The RING-H2 finger protein from a Nitrososphaeria archaeon posed a problem of mixed chemistry. Much of the site consisted of loops, where greasy side chains and cysteines lay among polar backbone groups, and beside them ran a helix bearing both hydrophobic and charged residues. A binder had to cover the nonpolar surface without leaving polar groups buried and unpaired. Every structure and binding effect described here was computed, not measured.

The target sequence: MKRIKIGKPVSKGLWNPWAIEEVKKTTPPPPKLETKRICVVCLSEISEGAPVIECPYCGAIGHENCFEDWITMKSRCPLCRRPITL

The starting design, a helical minibinder of 87 residues: MTPEKEAVITRALRLVKRRLIEMQGGDPSPATPEEVVAAYRAAARDLPPGDIIREVLEISADIVQRDIERGSTARVRSAHRLILAVS

Computed backbone of the complex, before any changes:
Amino acid sequence: MKRIKIGKPVSKGLWNPWAIEEVKKTTPPPPKLETKRICVVCLSEISEGAPVIECPYCGAIGHENCFEDWITMKSRCPLCRRPITL
Amino acid sequence: MTPEKEAVITRALRLVKRRLIEMQGGDPSPATPEEVVAAYRAAARDLPPGDIIREVLEISADIVQRDIERGSTARVRSAHRLILAVS
Repeated sequence: MKRIKIGKPVSKGLWNPWAIEEVKKTTPPPPKLETKRICVVCLSEISEGAPVIECPYCGAIGHENCFEDWITMKSRCPLCRRPITL
Repeated sequence: MTPEKEAVITRALRLVKRRLIEMQGGDPSPATPEEVVAAYRAAARDLPPGDIIREVLEISADIVQRDIERGSTARVRSAHRLILAVS
């Protein structure tokens, strides 16, 4: 019942079968808007890790700088329009 | 984010896409950053004063226009891709 693993190198017949060959990248499916975070202020995608601000009332989200500019001008959430301070 | 808030953003993008198509006479893909901004403003004018989407589109247009004046197109290119993707 003992299993013995013999680690032998694979044959030397293939040095680099991927060299210069097309690295097949799966064509990504078209992005669905529901799966992307979209800034409610500038209507562009929010990259992962980008600093954001979220409305505490309705959950509207935006780039930190976009939300700051909006609040400076309007003093309220872009979507639910409740008063917000930074 | 709630489905209602996502629907508002999707509706905003659809309105801009419609206007961009009209302004281009068809395919919106080759639009320049300036044409995208113009489509934002055109879509905003289609909405009544005080409409939530109108206000967002007006501010978004101003933000993106300022980017263009400073030689930055990253944000408008991202928005353009989303406009093209929306059905």

All swaps were in the binder, and each design was built on the running best and compared with it.

The first design put glutamine in place of Arg66, on helix 3, and ranked about level with the start. The arginine had formed a salt bridge with the target's Asp69, whereas glutamine found no lasting partner. That ion pair apparently contributed little, and the start remained the running best.

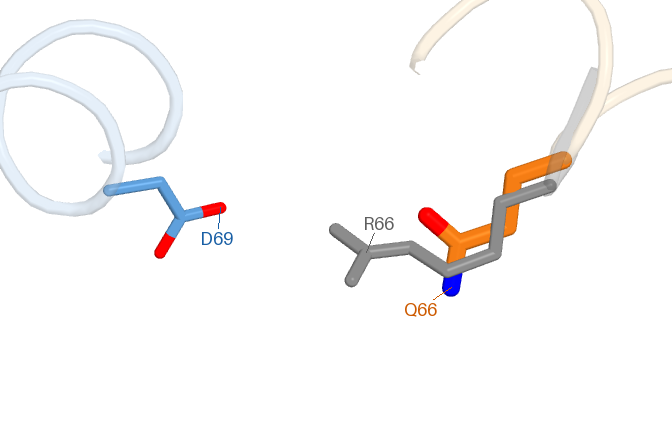
Glutamine in place of Arg66 near target Asp69, with the old side chain gray, the new one orange and target residues blue. These views use one predicted model apiece and draw its polar contacts as dashes; the text counts only contacts that most of the models share.

Phenylalanine in place of Ile9 (helix 1), isoleucine in place of Glu55 (helix 3) and glutamine in place of Arg75 (helix 4) gave a design predicted to bind far more weakly. On the target, Ile9 had rested against Ile38, Val40 and Leu43, Glu55 had paired with Lys74, Arg76 and Arg81, and Arg75 had covered Cys42. The variant could not be placed reliably, so its contacts offered no explanation.

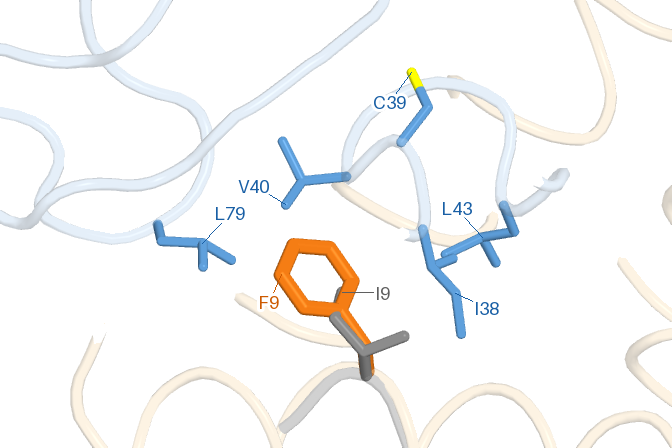
Phenylalanine in place of Ile9, overlaid on the earlier design's pose, with target Ile38, Val40 and Leu43.

With glutamate in place of Gly50, in the loop before helix 3, predicted binding hardly moved. A backbone hydrogen bond to the target's Arg81 disappeared with nothing to replace it, suggesting that it was dispensable.

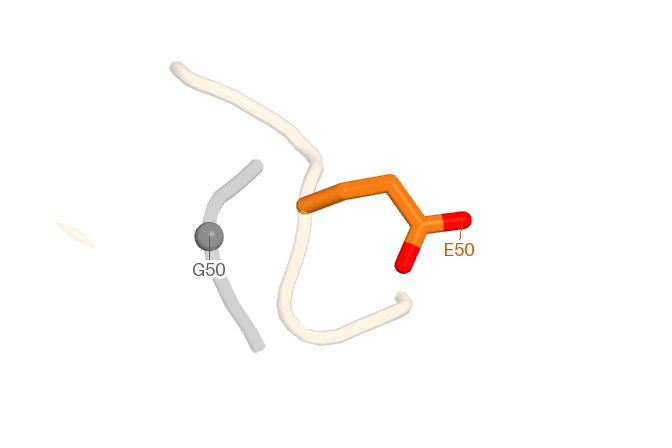
Glutamate in place of Gly50, with no target residue near enough to draw.

Leucine in place of Ala79, on helix 4, was inferior by the score. Alanine had only grazed the target's Cys42, Leu43 and Ser44, while leucine pressed against Leu43 and Ser44. The added contact may have amounted to crowding where the helix approached this loop.

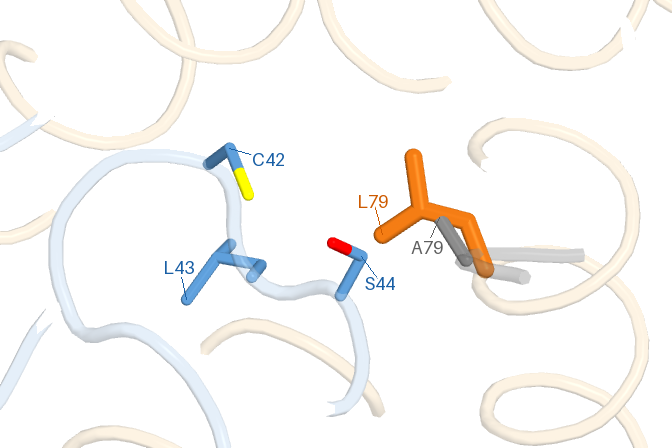
Leucine in place of Ala79, facing target Cys42, Leu43 and Ser44.

Alanine in place of Ile52 and isoleucine in place of Val56, both on helix 3, were together predicted to stabilize the complex. Residue 52 drew back from the target's Leu79 and only brushed Pro78 and Arg81. Residue 56, previously against the target's Leu43 and Trp70, now met Val40, Leu43 and Pro78. Its extra carbon plausibly filled this hydrophobic patch better, though neither swap was tested alone. Both were carried forward in the new running best.

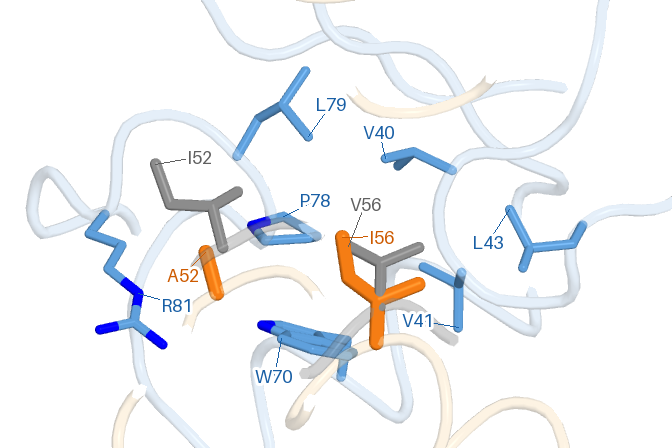
Isoleucine in place of Val56 and alanine in place of Ile52, with target Val40, Leu43, Trp70, Pro78, Leu79 and Arg81.

The next design had tyrosine in place of Leu13 (helix 1) and methionine in place of both Ile63 (helix 3) and Leu82 (helix 4), and it ranked about the same. Tyr13 hydrogen-bonded to the target's Leu43 backbone, and Met63 reached beyond Cys42 to the target's Val41 and Cys66. However, Met82 lost the target's Ser44, and Ile9 slipped off its Ile38. Gains and losses may have cancelled, and the swaps were dropped.

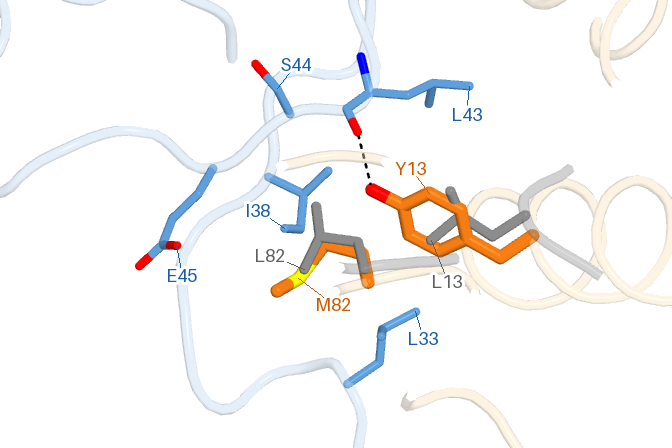
Methionine in place of Leu82 and tyrosine in place of Leu13, with target Ile38, Leu43 and Ser44.

Threonine in place of Lys5 (helix 1), with alanine in place of Ser78 (helix 4), was expected to make a much weaker binder. Threonine still touched the target's Leu79, as lysine had, but alanine could not keep the serine's hydrogen bond to the target's Glu45 backbone. That cast suspicion on position 78, although this pairing could not separate the effects.

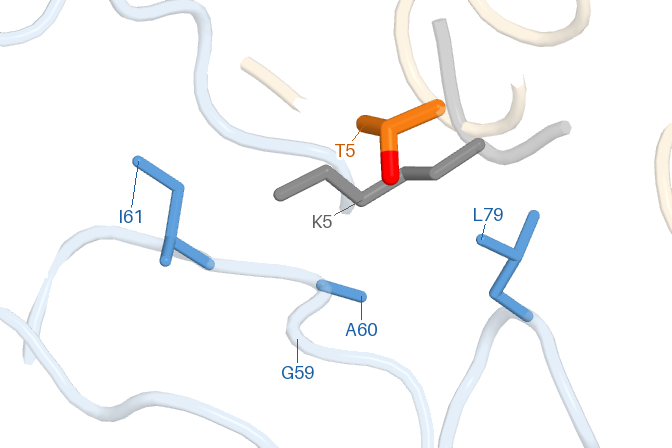
Threonine in place of Lys5, near target Gly59, Ala60, Ile61 and Leu79.

Alanine in place of Ser78, taken alone, ranked far lower than the running best, so this swap was sufficient for a large loss. The bond to the target's Glu45 vanished again, and the binder's Ser60 and Ile63 came away from the target's Cys42. The small hydroxyl probably both satisfied a backbone group and held the binder in register with the loop.

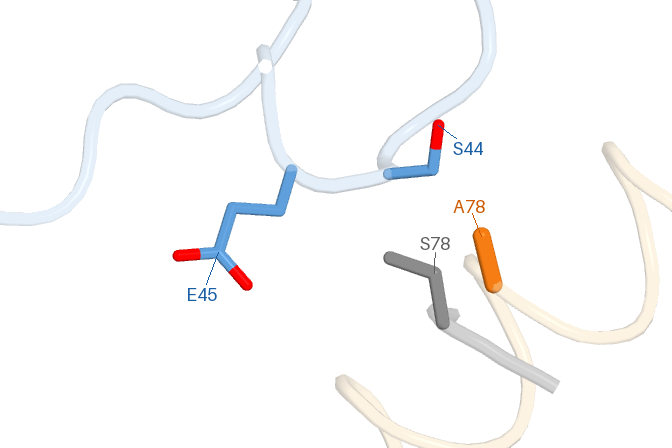
Alanine in place of Ser78, beside target Ser44 and Glu45.

Tryptophan in place of Met1, at the amino terminus, and tyrosine in place of Gly50 left the ranking essentially unchanged. The indole lay on the target's Gly59 and Ala60, in a region methionine had only skimmed. Tyr50 kept the hydrogen bond to the target's Arg81, which ran through the backbone and needed no particular side chain.

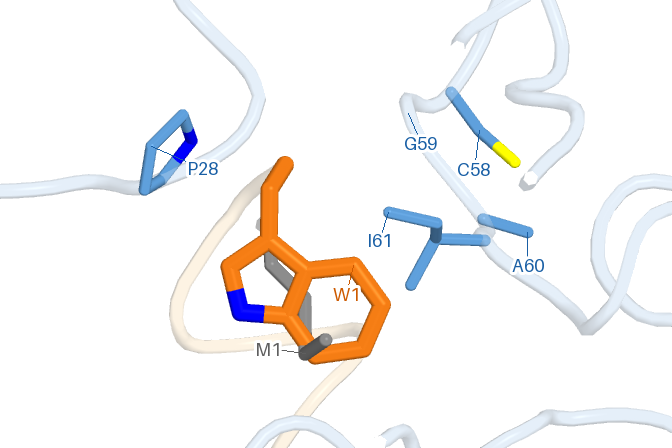
Tryptophan in place of Met1, near target Gly59, Ala60 and Ile61.

A design with isoleucine in place of Gly50 and aspartate in place of Glu55 was predicted to bind about as tightly as the running best. Ile50 preserved the backbone bond to the target's Arg81. The shorter aspartate still touched the target's Trp70 but lost the salt bridges to Lys74, Arg76 and Arg81. Such pairs may have been worth little because water competes well for charged groups.

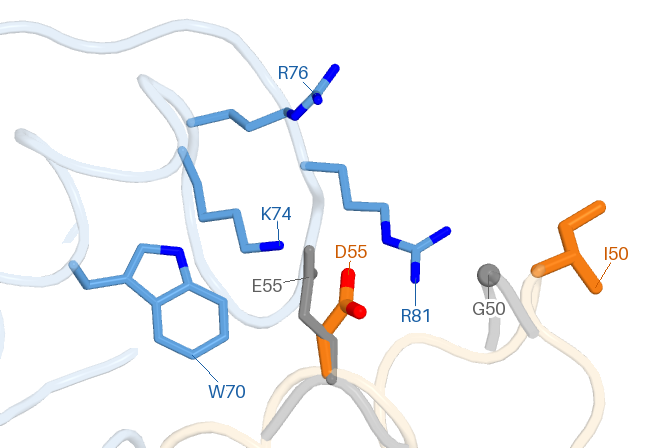
Aspartate in place of Glu55 and isoleucine in place of Gly50, with target Trp70, Lys74, Arg76 and Arg81.

With phenylalanine in place of Ile59, on helix 3, the binder was predicted to bind more tightly. Isoleucine had reached only the target's Trp70, whereas the ring also engaged Val41, Asp69, Met73 and Lys74. A broad aromatic face seemed well suited to spanning the target's helix and neighboring loop. This lone swap earned the credit and entered the running best.

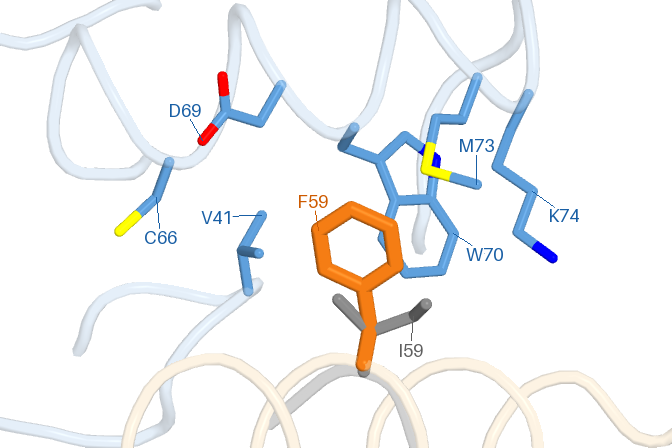
Phenylalanine in place of Ile59, with target Val41, Asp69, Trp70, Met73 and Lys74.

Proline in place of Thr2, just ahead of helix 1, was equivalent by the score. Either residue made only glancing contact with the target's Cys58, so there was probably little to gain or lose.

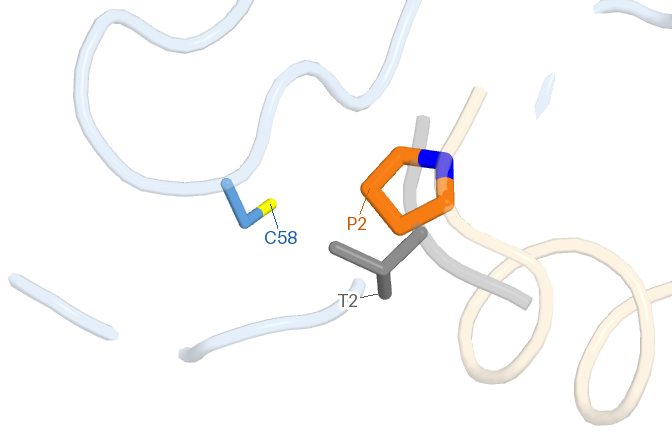
Proline in place of Thr2, near target Cys58.

Glutamine in place of the loop residue Asp51, methionine in place of Ile56 and tryptophan in place of Ile63 were predicted to destabilize the complex severely. Residue 51 stayed marginal. Met56 kept the target's Leu43 and gained Leu79 but gave up Val40, Trp70 and Pro78, while Trp63 left the target's Cys42 for Asn65, Cys66 and Asp69. Losing compact branched side chains may have unseated helix 3, but no single swap could be blamed.

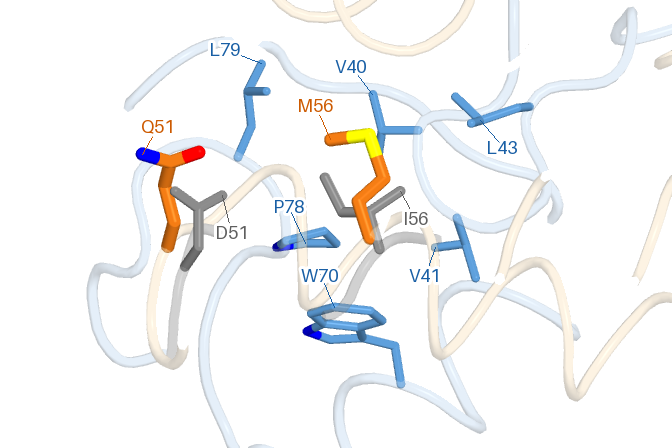
Methionine in place of Ile56 and glutamine in place of Asp51, with target Val40, Leu43, Trp70, Pro78 and Leu79.

Leucine in place of Met1 and arginine in place of Lys5 produced a design of similar rank. Leu1 touched the target's Gly59 as well as Ala60. Arg5 lay against the target's Cys58 and Leu79, as lysine had, and added a hydrogen bond to the Cys58 backbone. These conservative swaps seemed to do much the same job as the originals.

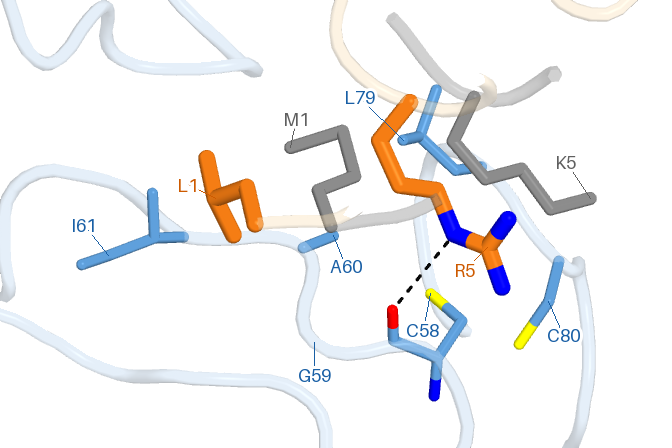
Arginine in place of Lys5 and leucine in place of Met1, with target Cys58, Gly59, Ala60 and Leu79.

Next came phenylalanine in place of Tyr40 (helix 2), isoleucine in place of Ala52 and histidine in place of Val64 (helix 3), a combination that was superior by the score. Phe40 stayed on the target's Leu43, and the restored Ile52 on its Arg81. Valine had made no consistent contact, but His64 leaned on the target's Cys42 and hydrogen-bonded to its backbone. The binder's Arg75 also gained a bond to the target's Asn65. Pairing more loop backbone was an attractive explanation, though the histidine was never tested alone. All three swaps joined the running best.

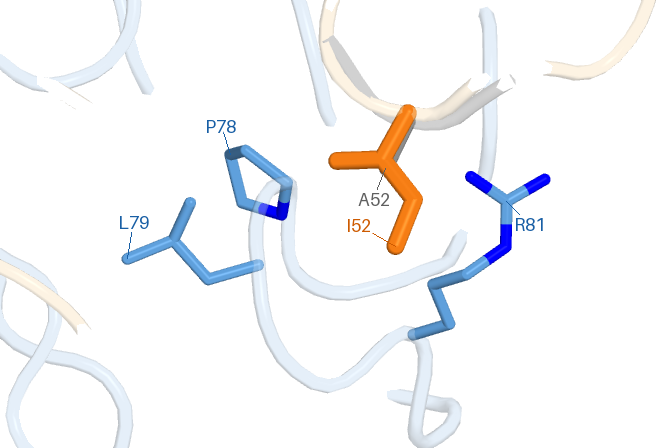
Isoleucine in place of Ala52, near target Pro78, Leu79 and Arg81.

Alanine in place of Gly50, tyrosine in place of Phe59 and arginine in place of Leu82 were expected to yield a weaker binder. Residue 50 remained peripheral. Tyr59 hydrogen-bonded to the target's Asp69 backbone but lost Met73, and Arg82 traded the target's Ser44 for a salt bridge with Glu45. The new polar groups may not have repaid the cost of shedding water, though their separate effects were unresolved.

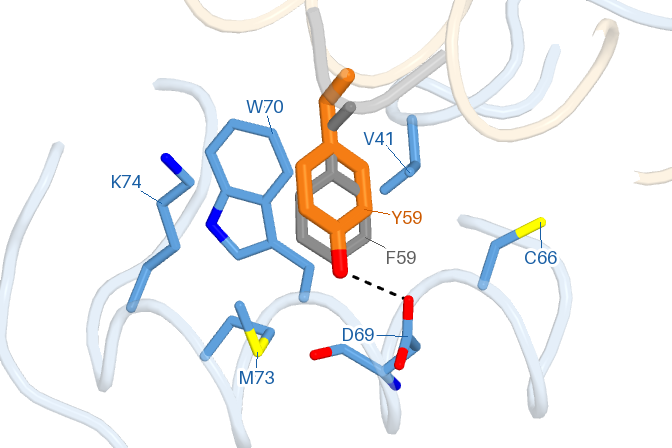
Tyrosine in place of Phe59, with target Val41, Asp69, Trp70, Met73 and Lys74.

Methionine in place of Ile63, now by itself, made no appreciable difference to predicted binding. It kept the target's Cys66 and released Cys42, whose backbone gained a hydrogen bond from the binder's Ser60. A flexible nonpolar chain of similar size appeared acceptable here.

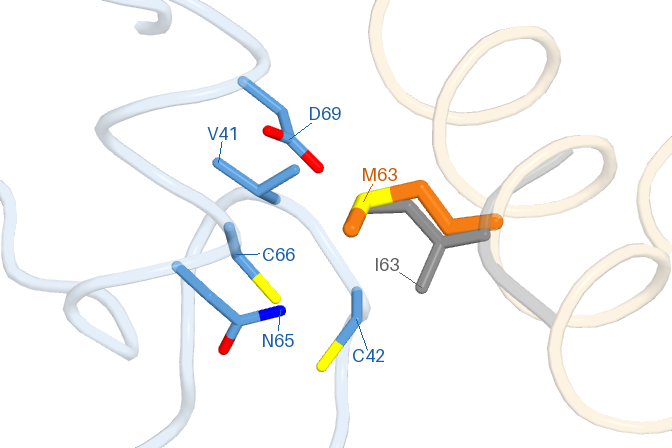
Methionine in place of Ile63, with target Val41, Cys42 and Cys66.

Leucine in place of Ile9, alanine in place of Ser60 (helix 3) and valine in place of Leu82 ranked alongside the running best. Residue 9 shifted from the target's Ile38 and Leu43 to Val40, and Val82 retained the target's Ile38 and Ser44 while adding Glu45. The binder's Ala60 stayed against the target's Cys42 but lost the hydrogen bond to the Val41 backbone. In this combination, at least, that hydroxyl seemed expendable.

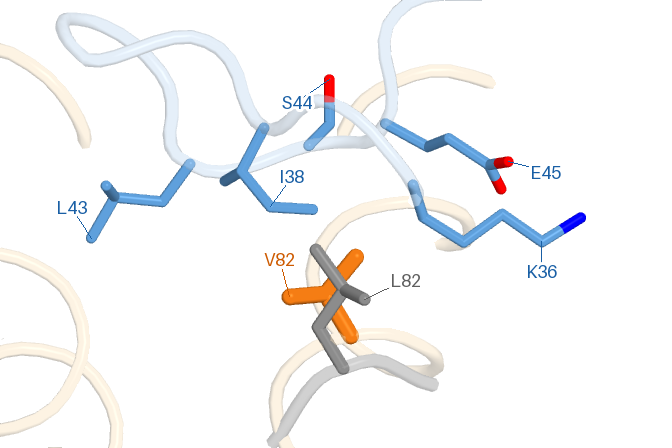
Valine in place of Leu82, near target Ile38, Ser44 and Glu45.

The best design overall carried phenylalanine in place of Tyr40, isoleucine in place of Val56, phenylalanine in place of Ile59 and histidine in place of Val64. It was predicted to bind far more tightly than the start, and its interface was modelled with confidence.

Its sequence: MTPEKEAVITRALRLVKRRLIEMQGGDPSPATPEEVVAAFRAAARDLPPGDIIREILEFSADIHQRDIERGSTARVRSAHRLILAVS

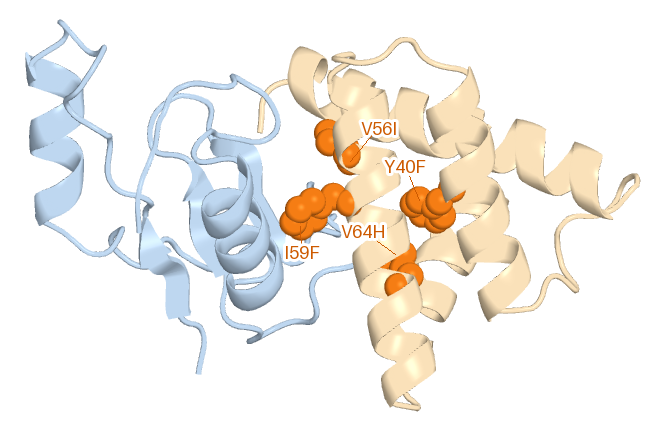
The whole final complex, with the target pale blue, the binder pale orange and side chains that differ from the start as orange spheres.

The predictions favored a hydrophobic center on binder helix 3: an aromatic ring at 59 against the target's Val41, Trp70 and Met73, a branched aliphatic residue at 56 against its Leu43 and Trp70, and a medium-sized nonpolar chain at 63 near its Cys42 and Cys66. Nonpolar residues at binder positions 9, 40 and 82 extended the cover over the target's Ile38 and Leu43. The predictions also favored hydrogen bonds to the target's loop backbone, most clearly from Ser78 to Glu45 and more tentatively from His64 to Cys42.

The salt bridges from binder positions 55 and 66, the amino terminus and position 50 offered little leverage. The clearest things to avoid were removing the hydroxyl at 78 and enlarging Ala79 to leucine. On evidence from combined swaps only, the predictions also disfavored methionine at 56 with tryptophan at 63, more polar residues at 59 and 82, and phenylalanine at 9 together with uncharged residues at 55 and 75.